# Design review: a nanobody against a bacterial carrier domain

Target, a carrier domain-containing protein from Candidatus Gottesmanbacteria: MNNLGSIKNIISEQFGVSDNIIEPDAKLASDLNLTQLEIIDILTILSRKLKFALPDNIDIESIKSVSDIQNLIEENSEDL

Starting binder, a nanobody (VHH): QVQLVESGGGSVQAGGSLRLSCAASGQTSDIRVMGWFRQAPGKEREGVAALHTGYDFKYYADSVKGRFTVSLDNAKNTVYLQMNSLKPEDTALYYCAALVVFESGNGKLQGYIYWGQGTQVTVSA

Predicted starting complex, target first:
Amino acid sequence: MNNLGSIKNIISEQFGVSDNIIEPDAKLASDLNLTQLEIIDILTILSRKLKFALPDNIDIESIKSVSDIQNLIEENSEDL
Amino acid sequence: QVQLVESGGGSVQAGGSLRLSCAASGQTSDIRVMGWFRQAPGKEREGVAALHTGYDFKYYADSVKGRFTVSLDNAKNTVYLQMNSLKPEDTALYYCAALVVFESGNGKLQGYIYWGQGTQVTVSA
Repeated sequence: MNNLGSIKNIISEQFGVSDNIIEPDAKLASDLNLTQLEIIDILTILSRKLKFALPDNIDIESIKSVSDIQNLIEENSEDL
Repeated sequence: QVQLVESGGGSVQAGGSLRLSCAASGQTSDIRVMGWFRQAPGKEREGVAALHTGYDFKYYADSVKGRFTVSLDNAKNTVYLQMNSLKPEDTALYYCAALVVFESGNGKLQGYIYWGQGTQVTVSA
């Protein structure tokens, strides 16, 4: 959960989504109204800010919720 | 303001190849992501392939992995979709899309999606 604040900041700043609905179980498309292009941009920004590597051939369709982003960060970070 | 113009659609037999192009013009320096979507009759629009213009990150839908390749010519602001081993299920109207991010009037960053007109791809059995 230590990366939730960064995820919330990027989603709210970049795409105008209210902080209070950005919770781990929130669905990126249906709850936050984010398109696949917006999800790609968010993941790229997070990778730069939090200094983790995005996997080659990532399956964006598997990234459906805020908790999926958290798991992606944890799985690809050296010291989380 | 960004304009997107697709080309390269057409009809091919199954197993064939097509290459789609999407040329961006206007305020192209603010484009963050470019990609391809498709919509078959009676189905929802689905993402096919995309790339981030600033970093080495590419996305492919599972249904097209190993068959389609997205690429960018930054000098021409043009994204390409190379479609190999085409199947009848790939028949759809293919749209180029671009995510543009810029500062709004209140100092916050704002994202907008621009769409092309679409180019038809038809794959016959």

Every structure and outcome below is computed, not measured: these are a prediction model's expectations, and real binding may differ. Both chains are numbered sequentially from their first residue.

The site on the target combines helix residues (E13 to F15, Q36 to R48) with loop residues around G16, T35 and L54 to E61. Its surface is mixed. L37, I40, L54, I58 and I60 offer nonpolar contacts, while E38, D41 and D59 bring negative charge.

In the starting model, the binder's CDR1 places R32 against Q14 and D41, with V33 over L37, I40 and D41. CDR2 sends H52 and Y55 toward D41, T44 and R48, F57 toward L54, and Y59 toward I40 and I60. CDR3 covers L37, E38 and D41 with L99, Q14 with L109, and L37 with I113. Each design below is compared with the reference, meaning the best design so far; the starting binder is the first reference.

## 1. I113D

This CDR3 substitution trades a greasy side chain for a short acid. In the reference, I113 rests on the target's L37.

I113D vs. the reference: predicted to be far stronger. It becomes the new reference. D113 now hydrogen-bonds to the target's T35, although it also sits near the like-charged E38. A polar partner for T35 probably outweighs that repulsion.

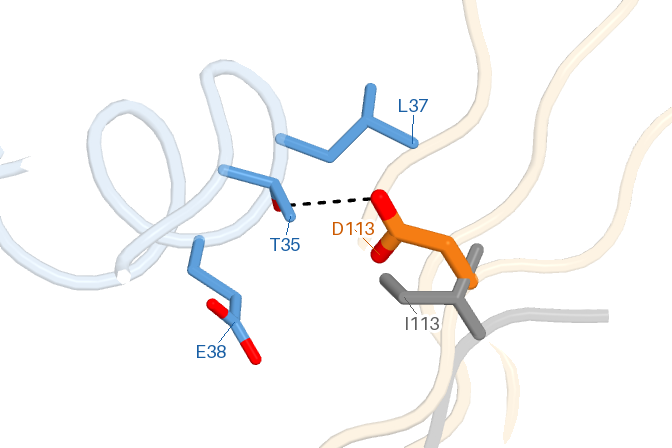
I113D beside target residues T35, L37 and E38, with the old side chain gray, the new one orange and the target blue. Only one of the repeated predictions is pictured each time, with dashes for its possible hydrogen bonds; the text goes by what most predictions agree on, which may be fewer bonds.

## 2. F57Y

F57, in CDR2, lies against the target's T44 and L54. The substitution adds a hydroxyl to the same aromatic ring.

Regarding the target, the F57Y variant is predicted to be about as good a binder as the reference, which stays in place. Y57 keeps both contacts, so the ring probably does most of the work here.

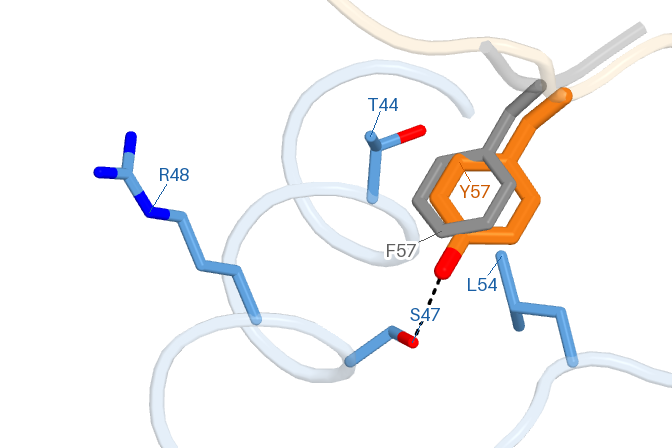
F57Y in CDR2, near target residues T44 and L54.

## 3. H52S + F57Y + L109K

Three substitutions arrive together. H52 hydrogen-bonds to D41 and touches T44; F57 covers T44 and L54; L109 touches Q14 and pairs backbone to backbone with E13.

The binder with all three should bind the target more avidly than the reference, by prediction, and it is carried forward. S52 keeps only T44, Y57 keeps L54, and K109 keeps Q14, while D113 now also touches L37. Since F57Y alone changes little, the gain probably involves H52S, L109K or the combination; the design cannot separate them.

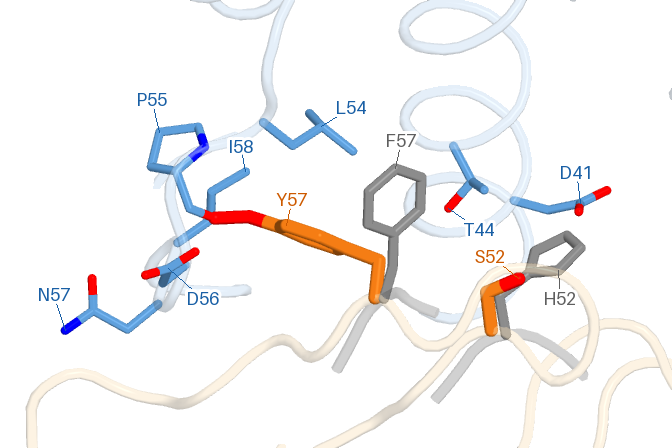
H52S and F57Y in CDR2, near target residues D41, T44 and L54.

## 4. Y55F

Y55, in CDR2, lies across the target's T44 and R48. This substitution removes only its hydroxyl.

Against the reference, Y55F likely loses on binding, and by a large predicted margin, so the reference stands. F55 still touches T44 and R48, so the contacts do not explain the drop. The missing hydroxyl is the only chemical difference, which suggests that this polar group matters.

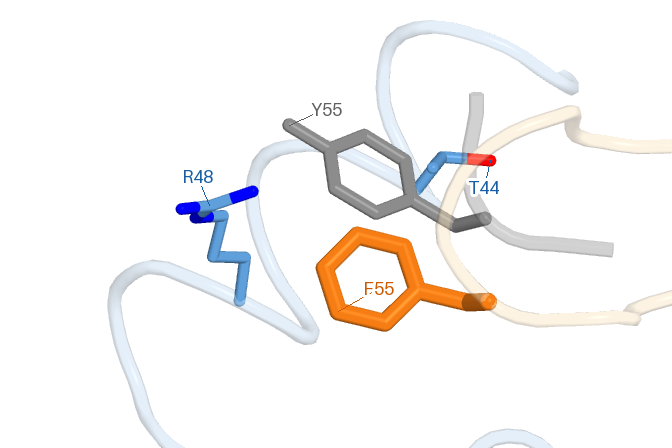
Y55F in CDR2, beside target residues T44 and R48.

## 5. R32L

R32, in CDR1, forms a salt bridge with the target's D41. Leucine is nonpolar and uncharged.

Scoring R32L suggests far poorer predicted binding to the target, and the reference is unchanged. The model finds no placement it trusts, so there are no new contacts to read. The likely reason is that D41 loses its positive partner.

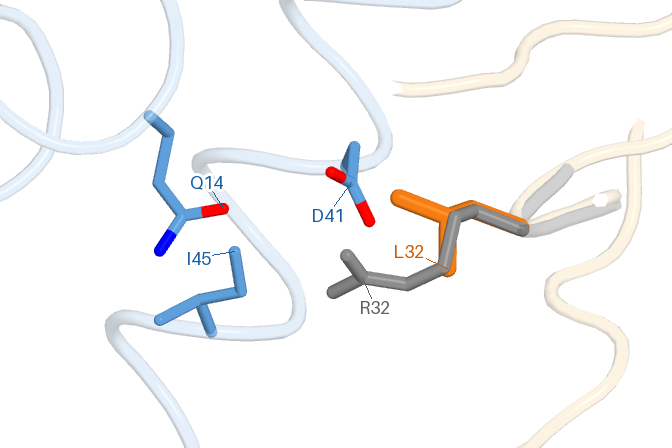
R32L laid onto the reference pose, near target residues Q14 and D41.

## 6. A97S

A97, in CDR3, only grazes the target's L37. Serine is nearly as small but carries a hydroxyl.

The A97S variant: no predicted gain, no predicted loss, to within a small margin. The reference remains. S97 still just grazes L37, and D113 now lies nearer the like-charged E38. So small a change at the interface's edge would be expected to matter little.

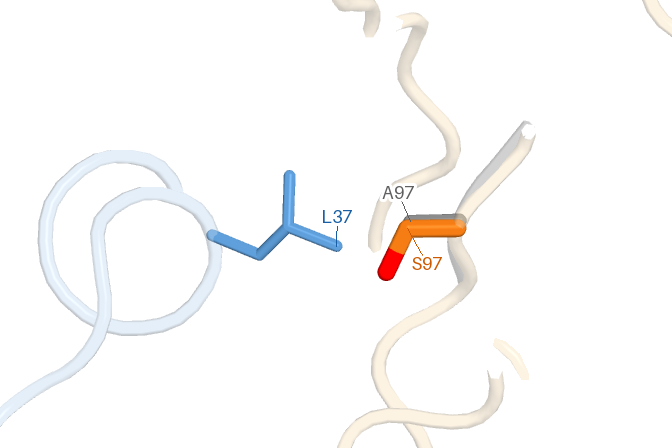
A97S in CDR3, near target residue L37.

## 7. K109L + Q110L + D113I

These CDR3 substitutions replace three polar side chains with nonpolar ones. K109 touches Q14, Q110 skims it, and D113 hydrogen-bonds to T35 while touching L37.

K109L + Q110L + D113I vs. the reference: predicted to be far weaker, so it is set aside. No confident placement emerges. Losing the polar partner for T35 may contribute, in line with the I113D result, but the three effects cannot be told apart.

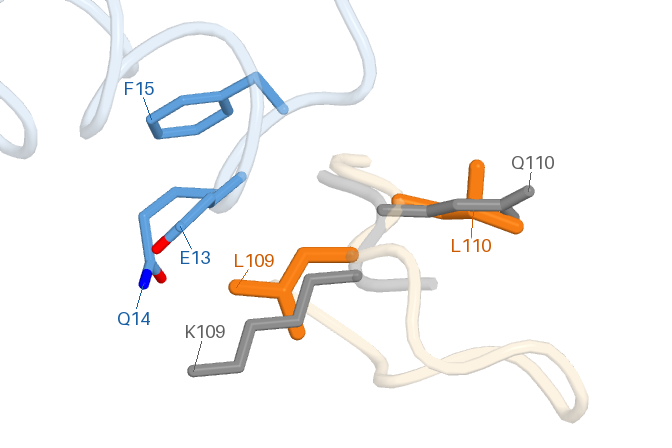
K109L and Q110L in CDR3, near target residues E13, Q14 and F15.

## 8. D113E

D113 hydrogen-bonds to the target's T35 and touches L37. Glutamate keeps the charge on a longer side chain.

Regarding the target, the D113E variant is predicted to be a worse binder than the reference, which is retained. E113 keeps the T35 and L37 contacts but comes close to E38. The extra length probably fits less well beside that acid.

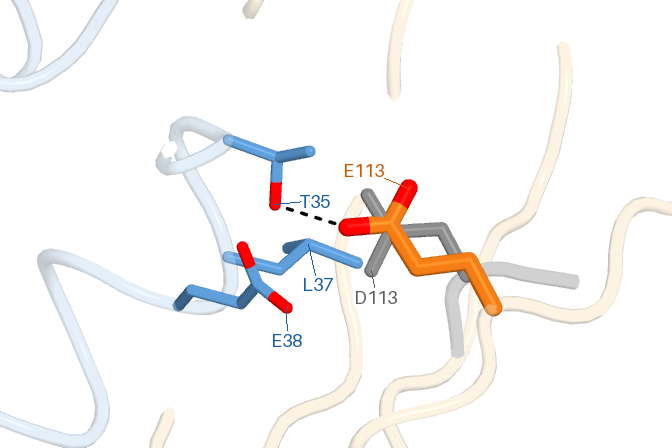
D113E in CDR3, near target residues T35, L37 and E38.

## 9. A98Y

A98, in CDR3, has only a marginal contact with the target's L37. Tyrosine adds a large aromatic ring.

The binder with A98Y should bind the target less avidly than the reference, the model predicts, and it is not kept. Y98 gains no real contact: it still only skims L37, while D113 moves near E38. The added bulk appears to buy nothing, though the contacts do not fully explain the loss.

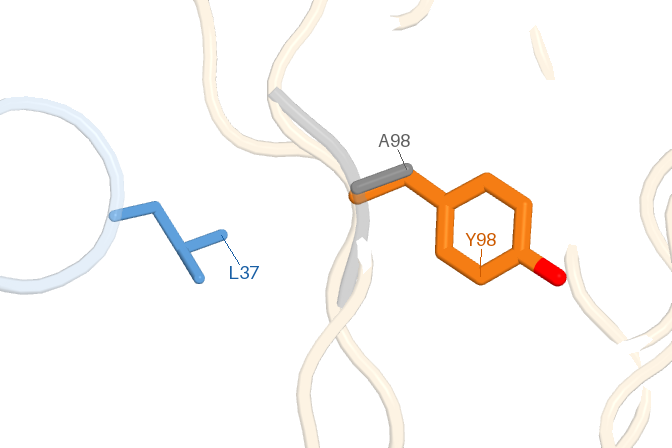
A98Y in CDR3, near target residue L37.

## 10. S52Y

S52, in CDR2, makes a small contact with the target's T44. Tyrosine is far larger.

Against the reference, S52Y likely loses on binding, with a large predicted drop, and the reference holds. The pose is no longer confident, so its contacts cannot be read. A plausible reason is that the space near T44 does not accept a large ring.

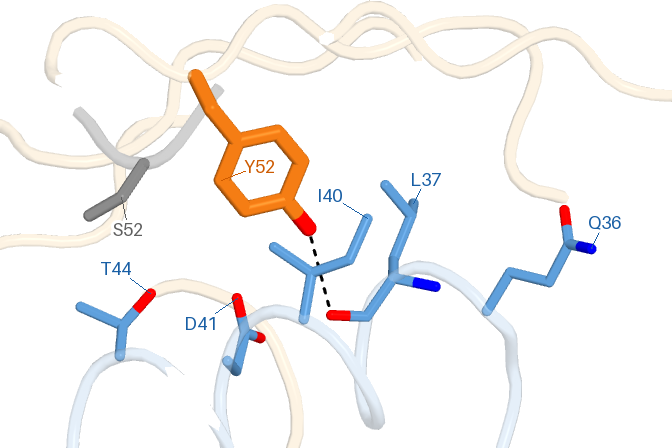
S52Y in CDR2, near target residues L37, I40, D41 and T44.

## 11. R32S

R32 is again the position, with its salt bridge to the target's D41. Serine is polar, but short and uncharged.

Scoring R32S suggests far poorer predicted binding to the target, so the reference stays. Again the model settles on no reliable pose. Polarity alone does not seem to replace the positive charge opposite D41.

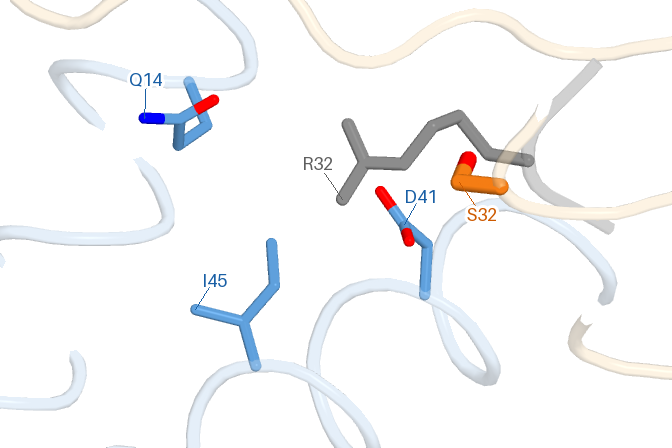
R32S in CDR1, near target residues Q14 and D41.

## 12. S52R

S52 touches the target's T44, with the acidic D41 nearby. Arginine brings both length and positive charge.

The S52R variant: drop it; it is predicted to bind the target far worse. No trustworthy pose remains. A charge that might have suited D41 does not rescue the design, so size is the likelier problem.

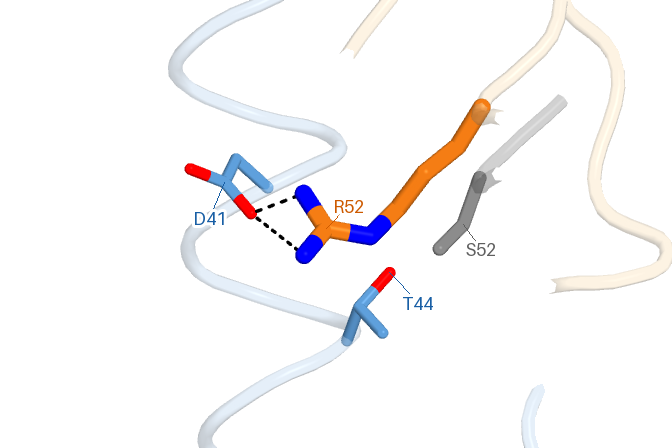
S52R in CDR2, near target residues D41 and T44.

## 13. V33D

V33, in CDR1, rests on the target's I40 and D41. The substitution puts an acid in place of a compact nonpolar side chain.

V33D vs. the reference: predicted to be far weaker, and the reference is kept. The model has no confidence in the placement. An acid here would probably be repelled by D41 and poorly matched to I40.

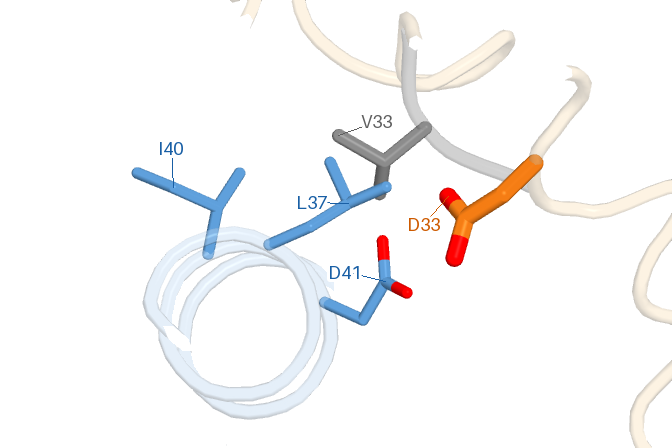
V33D in CDR1, near target residues L37, I40 and D41.

## 14. L99N

L99, in CDR3, reaches four target residues: F15, L37, E38 and D41. Asparagine is similar in size but polar.

Regarding the target, the L99N variant is predicted to be a far worse binder than the reference, which stands. The binder adopts a different pose, and N99 holds no steady contact with the target. Losing a nonpolar side chain against F15 and L37 is the likely cause.

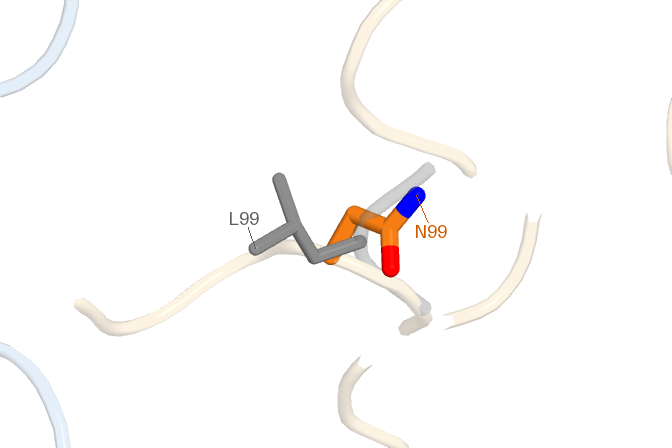
L99N in CDR3, with the earlier binder overlaid and no target residue drawn.

## 15. Y59I + V101G + K109R

Y59, in CDR2, touches I40, I58 and I60 and hydrogen-bonds to T44. In CDR3, V101 rests on F15 and K109 on Q14.

The binder with these three substitutions should bind the target far less avidly than the reference, by prediction, and is not carried forward. With no confident pose, the blame cannot be divided. V101G does remove the whole side chain facing F15, which may contribute.

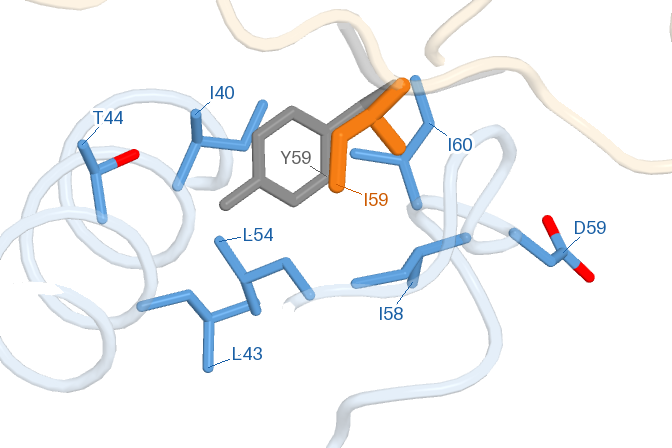
Y59I laid onto the reference pose, near target residues I40, T44, I58 and I60.

## 16. Y57R + Y59M + G111Y

Y57 lies on L54. Y59 covers I40, I58 and I60 and hydrogen-bonds to T44. G111, in CDR3, barely reaches F15 and E38.

Against the reference, Y57R + Y59M + G111Y likely loses on binding, the model predicts; the reference remains. R57 keeps L54, M59 keeps the isoleucines and adds L43, and Y111 gains Q14 and F15. K109, however, loses Q14, perhaps displaced by the bulky Y111. No single substitution can be blamed.

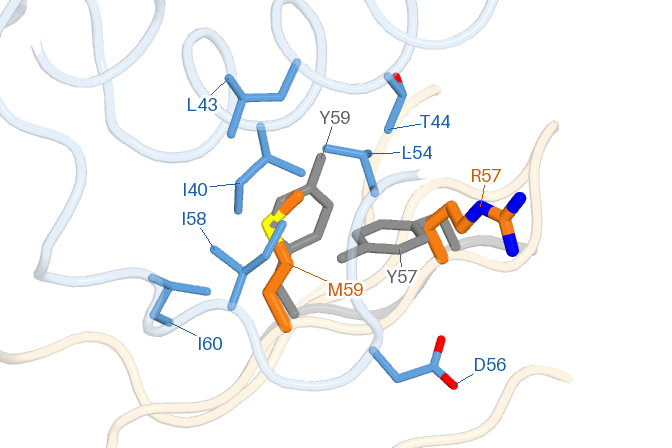
Y57R and Y59M in CDR2, near target residues I40, L43, L54, I58 and I60.

## 17. A97I

A97 again starts with only a slight contact to the target's L37. Isoleucine is larger and more nonpolar.

Scoring A97I suggests poorer predicted binding to the target, so the reference is unchanged. I97 does settle on L37, but D113 loses its own contact there. The bulkier side chain probably competes for the same patch.

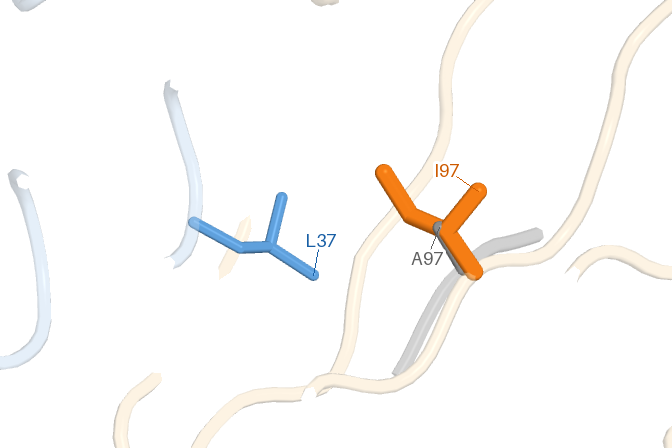
A97I in CDR3, near target residue L37.

## 18. V33Y + Y55H + D113E

V33 touches I40 and D41, Y55 touches T44 and R48, and D113 holds T35 and L37. All three change at once.

The V33Y + Y55H + D113E variant: drop it; it is predicted to bind the target far worse. No confident pose survives. D113E alone is already unfavorable, but the larger loss here cannot be assigned to V33Y, Y55H or their combination.

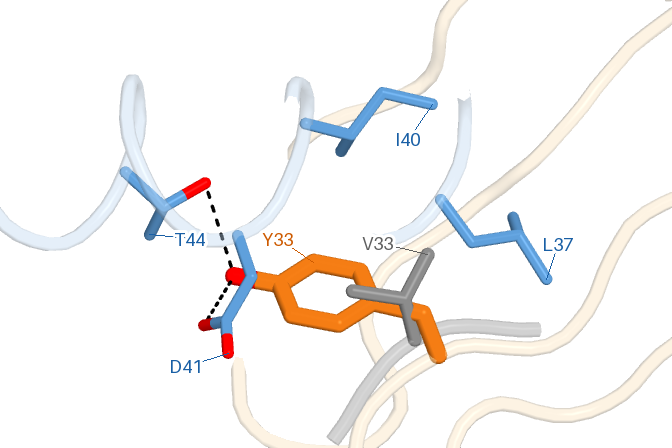
V33Y in CDR1, near target residues L37, I40, D41 and T44.

## 19. Y59M

Y59 touches I40, I58 and I60 and hydrogen-bonds to T44. Methionine is nonpolar and flexible, with no hydroxyl.

Y59M vs. the reference: predicted to be stronger, and it becomes the new reference. M59 keeps all three isoleucines but gives up the T44 hydrogen bond, while K109 gains a backbone-to-backbone hydrogen bond with G16. A flexible nonpolar side chain probably suits this isoleucine-rich patch.

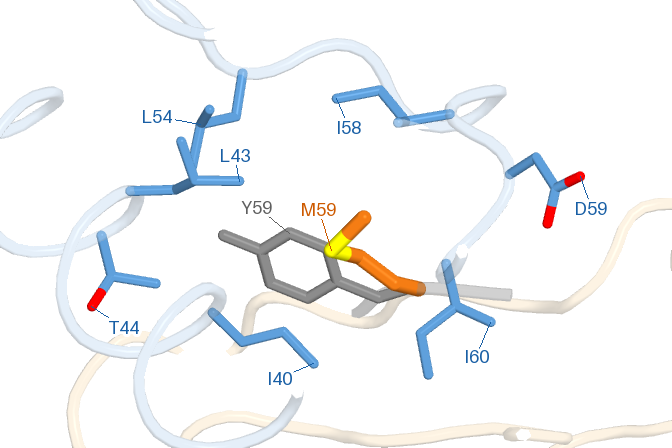
Y59M in CDR2, near target residues I40, T44, I58 and I60.

## The best design and what this target wants

The best design carries H52S, F57Y, Y59M, L109K and I113D, and is predicted to bind far better than the starting binder: QVQLVESGGGSVQAGGSLRLSCAASGQTSDIRVMGWFRQAPGKEREGVAALSTGYDYKMYADSVKGRFTVSLDNAKNTVYLQMNSLKPEDTALYYCAALVVFESGNGKKQGYDYWGQGTQVTVSA

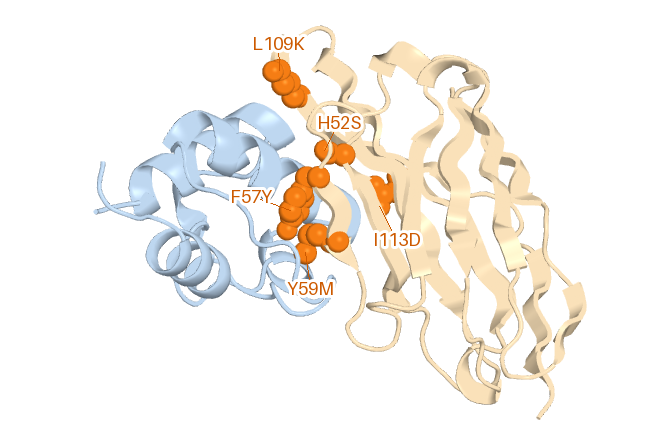
The whole complex, with the target pale blue, the binder pale orange and the side chains that differ from the start shown as orange spheres.

The predictions favor a positive charge at binder position 32, facing the target's D41; neither leucine nor serine substitutes for arginine. Beside it, V33 suits a compact nonpolar side chain, and an acid is strongly disfavored. L99 should also stay nonpolar, since it spans F15 and L37 and asparagine there shifts the whole pose.

In CDR2, the predictions favor keeping the tyrosine at 55, hydroxyl included, over T44 and R48. Position 52 is best kept small: both tyrosine and arginine are heavily penalized. An aromatic ring at 57 works with or without its hydroxyl, and in the final model Y57 also hydrogen-bonds to the backbone of P55. At 59, methionine is favored against I40, I58 and I60.

In CDR3, a short acid at 113 is the clearest single gain, pairing with T35; glutamate is less favored, perhaps because of E38. Positions 97 and 98 appear best left small. Lysine at 109 belongs to the best design, but its own share is unproven, as is the importance of V101 against F15.

Overall, the predictions favor matching D41 with positive charge, T35 with a short polar partner and the leucine and isoleucine patches with nonpolar side chains. They advise against extra bulk near T44 or L37, and against an acid facing D41.